Mutating a nanobody against a transport-associated OB domain

The starting design was a 113-residue nanobody modelled against a transport-associated OB type 2 domain-containing protein from a marine sediment metagenome. All structures and outcomes here were computed, and none was tested at the bench.

Target, possibly one domain of the protein: MNFLDAVVTDRMTLKGGMFELNITDRIKKIIKDNNLIGKEIVSGIRPEDLEDSNFVQNIPANSTITANVEVTEPMGSEIYVYVDIEGILVTARVNPRSKFRSGEKVILYVDINKIHLFDKKTEEAYI

Starting nanobody: QVQLQESGGGLVQPGGSLRLSCAASGTISSNNEMGWYRQAPGKERELVASIINNNRKVYAESVEGRFTISRDNVKNTLYLQMNSLKPEDTAMYYCRDKFSDSWGQGTQVTVSS

Predicted complex (target, then binder):
């Protein structure tokens, strides 16, 4: 699982340095129940929940992150891509037809329905 | 580096239309995401619309069906056609190039009832 620091905004989004991701209704309830607006949290995103935006037909608002491609590793029926996101090394499992190349800036799609939320200090999942 | 300059804002009555333009300088990748954001007084900046990889258009729910984003690659210009404007659309509107995290200076849109 990839871990990215973010702040919960007044608008119920997860905001990092350069990215902003919408939150699902389930996570909004957790945020309200735990009074997390304005707090720093850790977002967890699995490699399989990241995709090359060229292979996603319907991209919701606030569901993308800019990344710098470091390494691509073909693994048979899938490609693992190691990207830099604001200084953090992130792994994505993308479509095997993806044309990502080392040194390139790309737009990653995030499945915002599958984001995990963790307390920054305790590292415990809010679920 | 990309420089961005917005134009086309102004004062308009509810139900009216405006067309915003964002002239871009420098090289812009076809794999980029470019977008329009807005900030009302006392609120955080929010996404209005974006275009990804020159072909995928994304809209905030509050503007879907009323606003249309488009890009002219020959003129290197991003457009936002705003129809059926509401007082709630009053804000400073900014153009953004996501790869460079560049922003324009903004153009004011005021919808007065």

Numbering runs sequentially along each chain, without an antibody scheme. The binder's CDR2 lay along the target loop from Ser53 to Asn62, while CDR1 and CDR3 met the strands carrying Thr64, Thr66 and Lys105 to Ile107. CDR3 also reached target Met18. From the framework, Leu47 rested on target Ala61 and Asn62, and Glu44 lay against target Arg11, near the like-charged Asp10. Each trial altered the parent, meaning the best design so far.

Trial 1 made Arg56→Lys in CDR2. The arginine had hydrogen-bonded to the backbone of target Asn54 and Val56 and lain against Asn54 and Ile59. After the mutation, the binder was predicted to bind tighter, and it became the parent. Lysine kept the Val56 bond and leaned on target Ser53 and Asn54. Its slimmer tip may have fitted the loop more easily while preserving the positive charge.

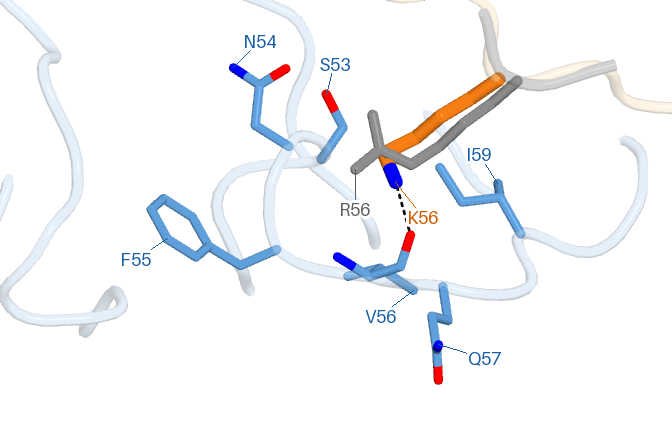
Arg56→Lys beside target Ser53 to Gln57 and Ile59, with the old side chain gray, the new one orange and target residues blue. Dashes in these pictures mark polar contacts in a single prediction; the text counts only contacts that most of the models share.

Trial 2 combined Asn54→Ala + Lys56→Arg + Tyr59→Gln + Phe99→Leu. Binder Asn54 had no stable contact, Lys56 held the target loop, and Tyr59 grazed target Ala61. Phe99, in CDR3, covered target Thr66 and Lys105 to Ile107, its backbone hydrogen-bonding to Lys105. The variant was predicted to perform far worse than the parent. It could not be placed reliably on the target, and no single mutation could be blamed.

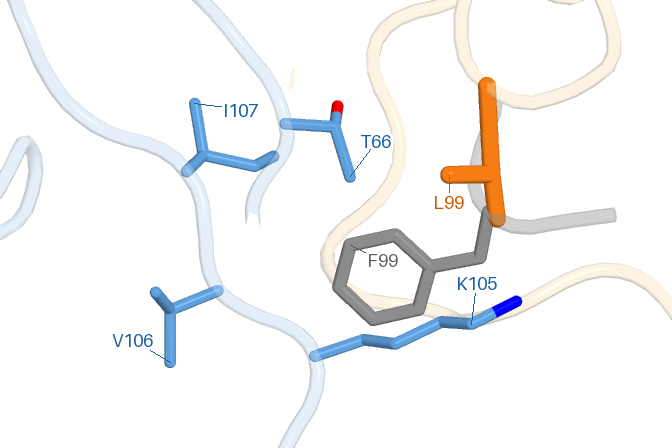
Phe99→Leu with target Thr66, Lys105, Val106 and Ile107.

Trial 3 made Met34→Ile, at a CDR1 position with no lasting target contact. The modelled interface was plausibly more stable, and the mutation was carried forward. Isoleucine made no contact either, but binder Asn31 gained a hydrogen bond to the target Lys105 backbone. Lys56 traded target Ser53 for Ile59, and Glu44 left target Arg11. The effect was presumably indirect, perhaps because a stiffer, branched side chain helped set the shape of CDR1.

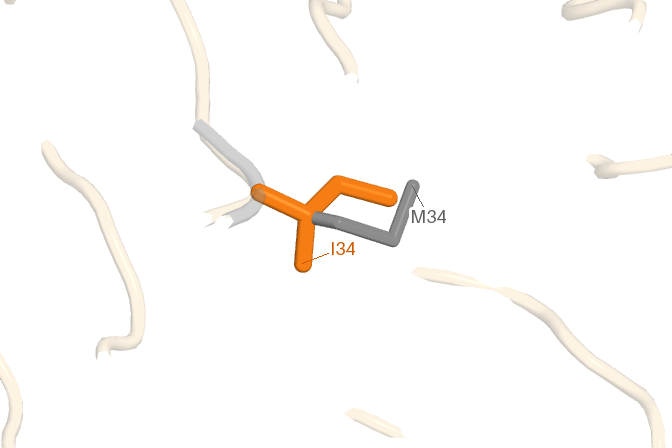
Met34→Ile, with no target residue near enough to draw.

Trial 4 combined Asn54→Gly + Lys56→Ile + Lys57→Leu + Phe99→Leu. Binder Asn54 and Lys57 had no regular partners, whereas Lys56 gripped the target loop and Phe99 the strands. Carrying these mutations, the binder was impaired in predicted binding. Ile56 touched only target Ile59, and Leu99 lost target Thr66. The hydrogen bonds from binder Asn31 to Lys105 and Arg96 to Met18 also went, as did Ile52's contact with target Ile107. The cost may have been spread across these losses.

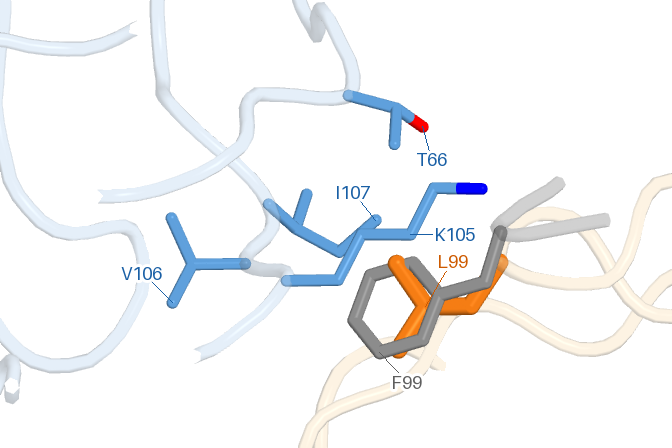
Phe99→Leu beside target Thr66 and Lys105 to Ile107.

Trial 5 combined Lys56→Trp + Tyr59→Asp + Arg96→Ala + Ser100→Asp. Lys56 and Arg96 had bonded to the backbone of target Val56 and Met18, respectively, while Tyr59 brushed target Ala61 and Ser100 brushed Lys105. The prediction was for much looser binding than the parent's. No dependable pose emerged. Replacing two positive hydrogen-bond donors while adding two acids could have been responsible, but the effects were inseparable.

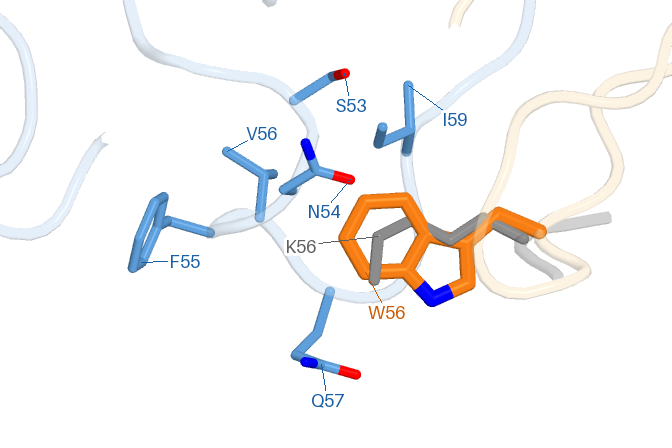
Lys56→Trp beside target Ser53 to Gln57 and Ile59.

Trial 6 combined Ser29→Pro + Asn32→Asp + Lys56→Ile + Phe99→Leu. In CDR1, Ser29 had no stable contact and Asn32 skimmed target Ile107, while Lys56 and Phe99 held the loop and strands as before. After these mutations, the binder was expected to bind more loosely. Ile56 and Leu99 shed the same contacts as in trial 4. Binder Lys98 gained target Ile107, but Ile52 lost it, and Arg96 lost its Met18 bond. Suspicion fell on the two mutations shared with that trial.

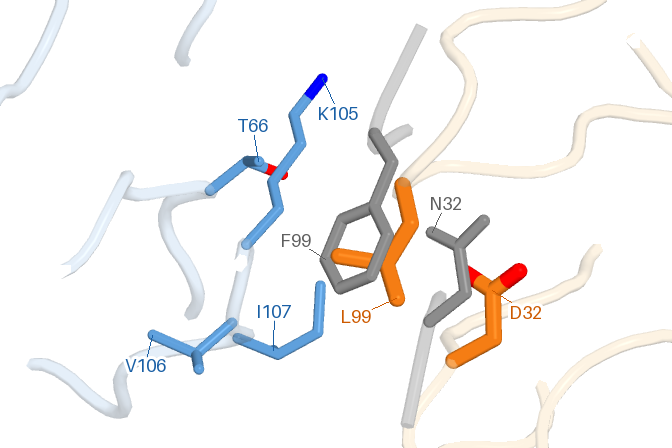
Phe99→Leu and Asn32→Asp near target Thr66 and Lys105 to Ile107.

Trial 7 made Lys56→Ile alone. The lysine had lain against target Asn54 and Ile59 and bonded to the Val56 backbone. In the model, this variant performed worse than the parent. Isoleucine kept only the Ile59 contact, and its hydrocarbon side chain could offer the loop no hydrogen bond. Since this mutation was costly by itself, trials 4 and 6 said little against Leu99.

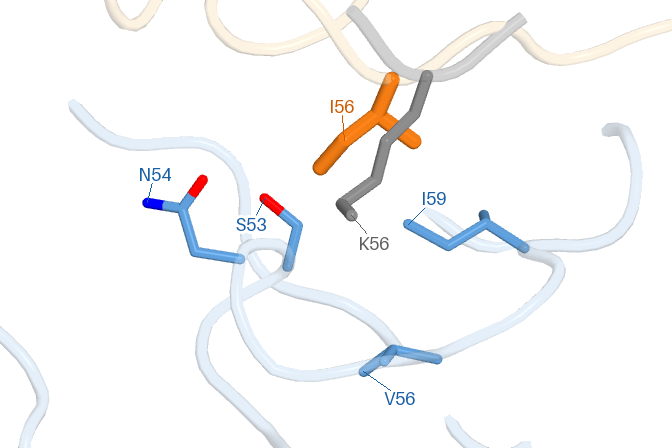
Lys56→Ile with target Ser53, Asn54, Val56 and Ile59.

Trial 8 made Ser100→Thr in CDR3, where serine had only brushed target Lys105. The modelled interface was about as stable as before, and the parent stayed. Threonine found no steady partner, suggesting that the light contact had contributed little.

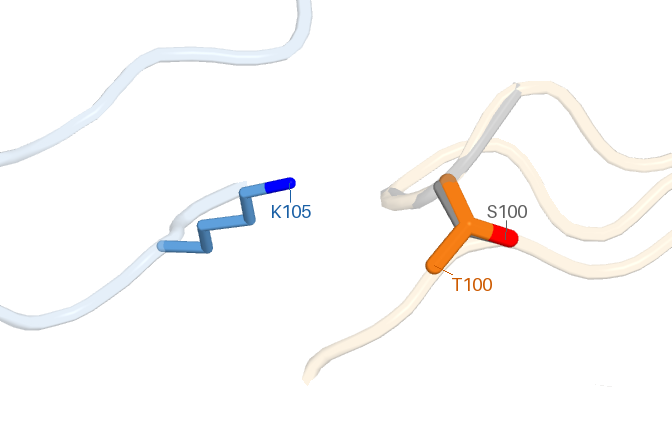
Ser100→Thr near target Lys105.

Trial 9 made Phe99→Tyr, adding a hydroxyl to the ring that covered target Thr66 and Lys105 to Ile107. With it, the binder was severely impaired in predicted binding. Tyrosine kept its contact and backbone bond with Lys105 but lost Thr66, Val106 and Ile107, and binder Asn31 lost its Lys105 bond. The longer, polar-tipped side chain probably could not settle on this largely nonpolar patch.

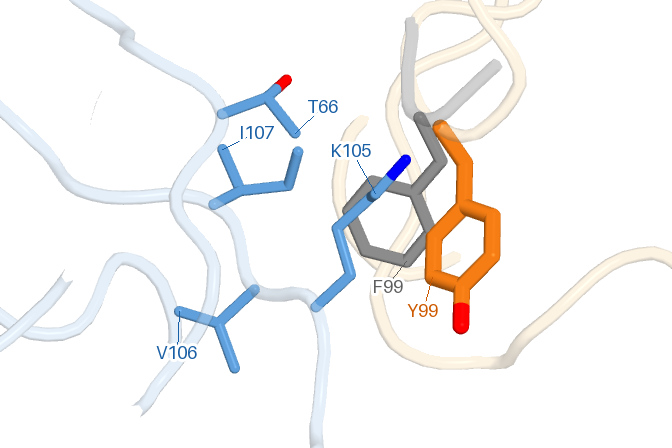
Phe99→Tyr with target Thr66, Lys105, Val106 and Ile107.

Trial 10 made Lys56→Arg, replacing the lysine that touched target Asn54, Val56 and Ile59. The computed outcome was looser binding than the parent's, in agreement with trial 1. Arginine kept those contacts and added a hydrogen bond to the target Asn54 backbone, so the contacts did not explain the decline. An extra bond in a model need not mean a better fit.

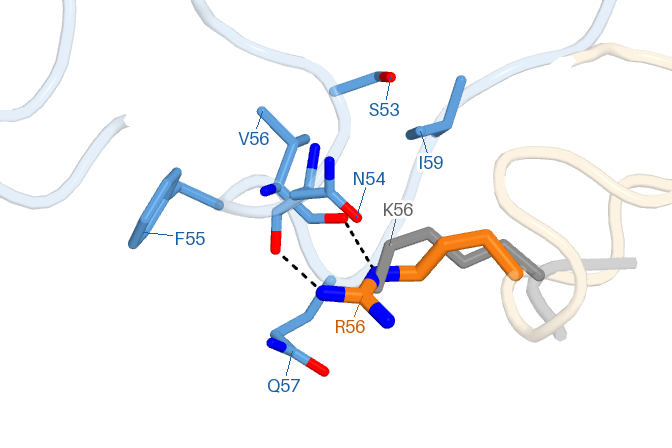
Lys56→Arg beside target Ser53 to Gln57 and Ile59.

Trial 11 made Asn53→Lys in CDR2. The asparagine had hydrogen-bonded to target Ser53 and Asn54 and nestled against the latter. After the mutation, the binder was predicted to bind far more loosely. Its placement became uncertain. A short amide can both donate and accept hydrogen bonds, and the long, donor-only lysine probably could not reproduce that arrangement.

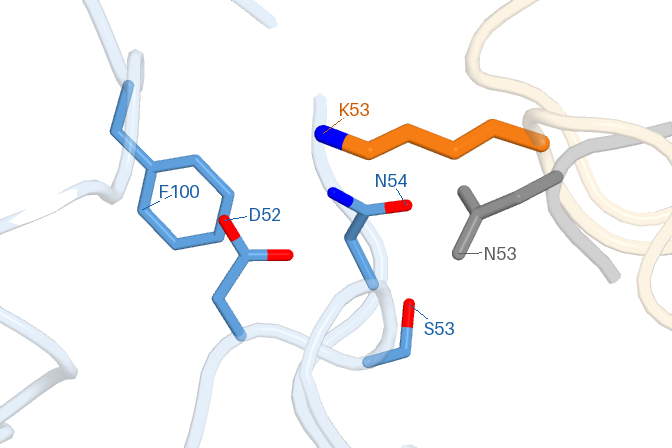
Asn53→Lys with target Asp52, Ser53, Asn54 and Phe100.

Trial 12 combined Asn32→Pro + Ile52→Leu + Arg96→Trp + Asp101→Glu. Asn32 had grazed target Ile107, Ile52 had bridged target Ile59 and Ile107, and Arg96 and Asp101 had both met target Met18. The variant's predicted performance fell far below the parent's. The model gave no trustworthy pose. Proline may have distorted CDR1, or tryptophan crowded CDR3, but neither was tested alone.

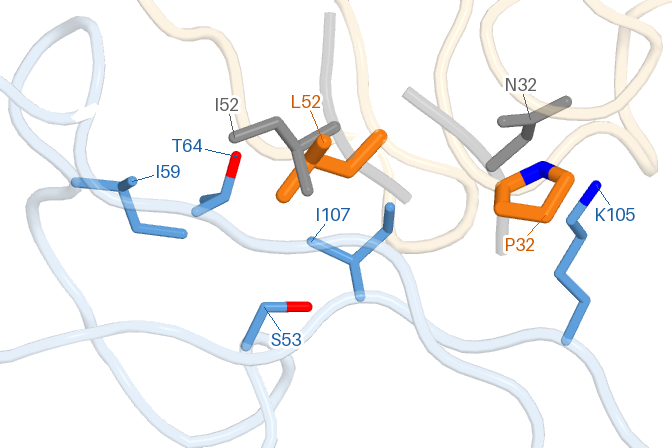
Ile52→Leu and Asn32→Pro near target Ser53, Ile59, Thr64, Lys105 and Ile107.

Trial 13 combined Asn31→Val + Asn32→Gln + Ile52→Val + Ser100→Ala. Asn31 had bonded to the target Lys105 backbone, Ile52 had spanned target Ile59 and Ile107, and Asn32 and Ser100 had made glancing contacts. The modelled interface was much less stable. Val52 kept both partners, but Val31 only skimmed Ile107. Although binder Asn53 gained a bond to the target Ser53 backbone, Glu33 lost Ile107, and Lys56 lost target Asn54 and Val56. Losses at unmutated positions suggested that the loops had shifted.

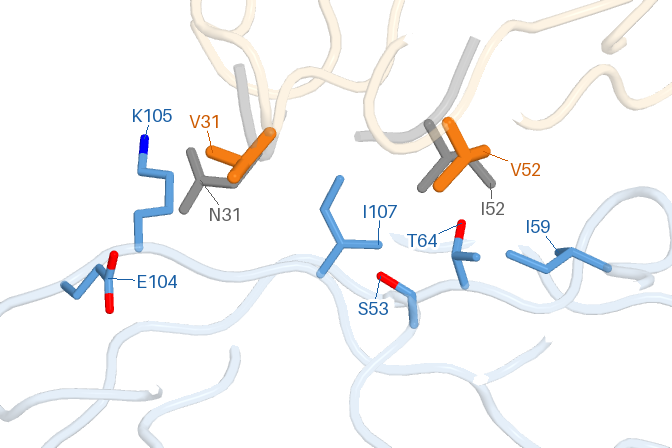
Ile52→Val and Asn31→Val near target Ser53, Ile59, Thr64, Glu104, Lys105 and Ile107.

Trial 14 made Asn53→Ile, replacing the amide bonded to target Ser53 and Asn54. Carrying isoleucine, the binder was greatly impaired in predicted binding. As with lysine, no reliable pose was found. That both a charged and a nonpolar replacement fared so poorly pointed to a need for asparagine's compact hydrogen-bonding geometry.

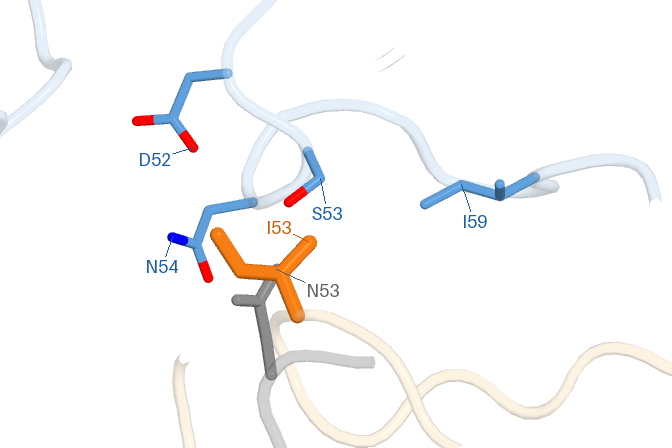
Asn53→Ile overlaid on the parent's pose, with target Asp52, Ser53, Asn54 and Ile59.

Trial 15 combined Asn32→Asp + Asn54→Gly + Val58→Ala + Phe99→Ile. Asn32 had skimmed target Ile107, binder Asn54 had no stable partner, Val58 had touched target Ile59 and Ala61, and Phe99 had covered the strands. The prediction was for tighter binding than the parent's, and all four mutations were kept. Asp32 and Gly54 added no contacts, Ala58 retained only Ala61, and Ile99 held Lys105 and Ile107, backbone bond included.

Elsewhere, binder Glu44 exchanged its unfavorable closeness to target Asp10 for a salt bridge with Lys15. Binder Asn31 switched its bond from target Lys105 to Asn54, Asn53 settled against target Ser53, and Ile52 released Ile107. Smaller side chains may have let the binder reseat itself, though no one mutation could take the credit.

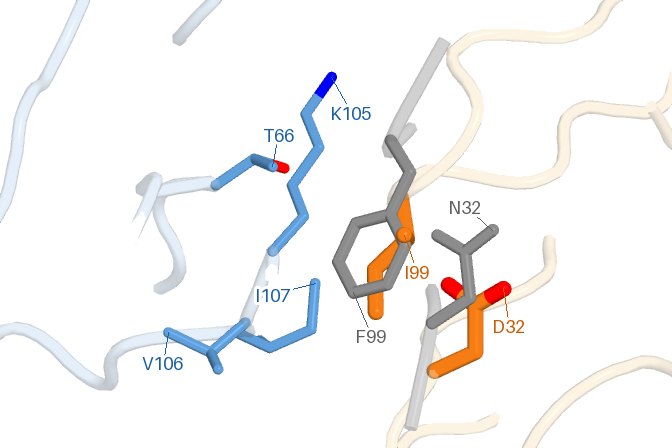
Phe99→Ile and Asn32→Asp near target Thr66 and Lys105 to Ile107.

Trial 16 made Asp101→Asn in CDR3, where aspartate had rested on target Met18. The binder was expected to bind much as before, so the parent stayed. Asparagine kept the contact, which suggested that shape mattered more than charge there.

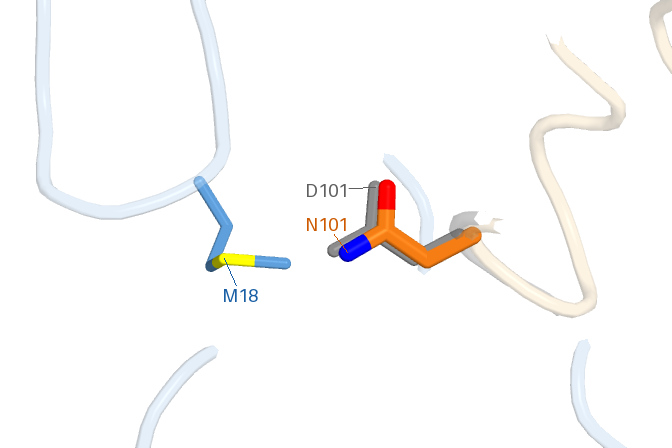
Asp101→Asn beside target Met18.

Trial 17 made Glu33→Thr in CDR1. The glutamate had hydrogen-bonded to target Thr64 and lain against Ile107. This variant was predicted to perform far worse than the parent. The model could no longer position it with confidence. Threonine was probably too short to reach Thr64 while also covering Ile107.

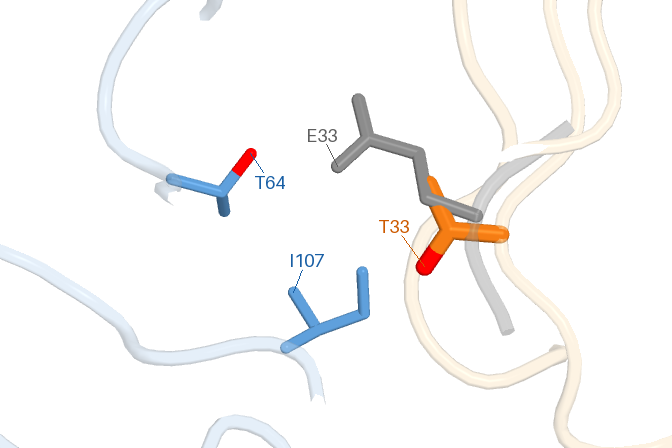
Glu33→Thr overlaid on the parent's pose, with target Thr64 and Ile107.

The best design overall came from trial 15 and carried Asn32→Asp + Met34→Ile + Asn54→Gly + Arg56→Lys + Val58→Ala + Phe99→Ile. It was predicted to bind far better than the start, with a confidently modelled interface.

Final nanobody: QVQLQESGGGLVQPGGSLRLSCAASGTISSNDEIGWYRQAPGKERELVASIINGNKKAYAESVEGRFTISRDNVKNTLYLQMNSLKPEDTAMYYCRDKISDSWGQGTQVTVSS

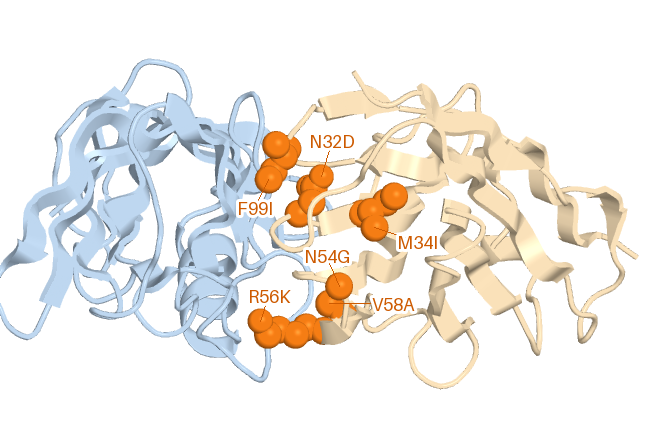
The final complex, with the target pale blue, the binder pale orange and side chains differing from the start as orange spheres.

Along the target's Ser53 to Ile59 loop, the predictions favored precise polar contacts: binder Asn53 bonding to Ser53 and Asn54, and Lys56 reaching the loop backbone. On the strands, they favored the long, acidic Glu33, which shared target Thr64 and Ile107 with binder Lys98. Position 99 suited a nonpolar side chain, phenylalanine or isoleucine, lying on target Lys105 and Ile107. Away from the contact surface, isoleucine was preferred to methionine at 34.

Around these positions, the final model placed binder Ile52, Leu47 and Ala58 on target Ile59, Ala61 and Asn62, and paired framework Glu44 and Glu46 with target Lys15 and Arg11, though none of these was tested alone. Positions 100 and 101 tolerated conservative changes. The predictions argued against arginine or isoleucine at 56, and most strongly against lysine or isoleucine at 53, threonine at 33 and tyrosine at 99.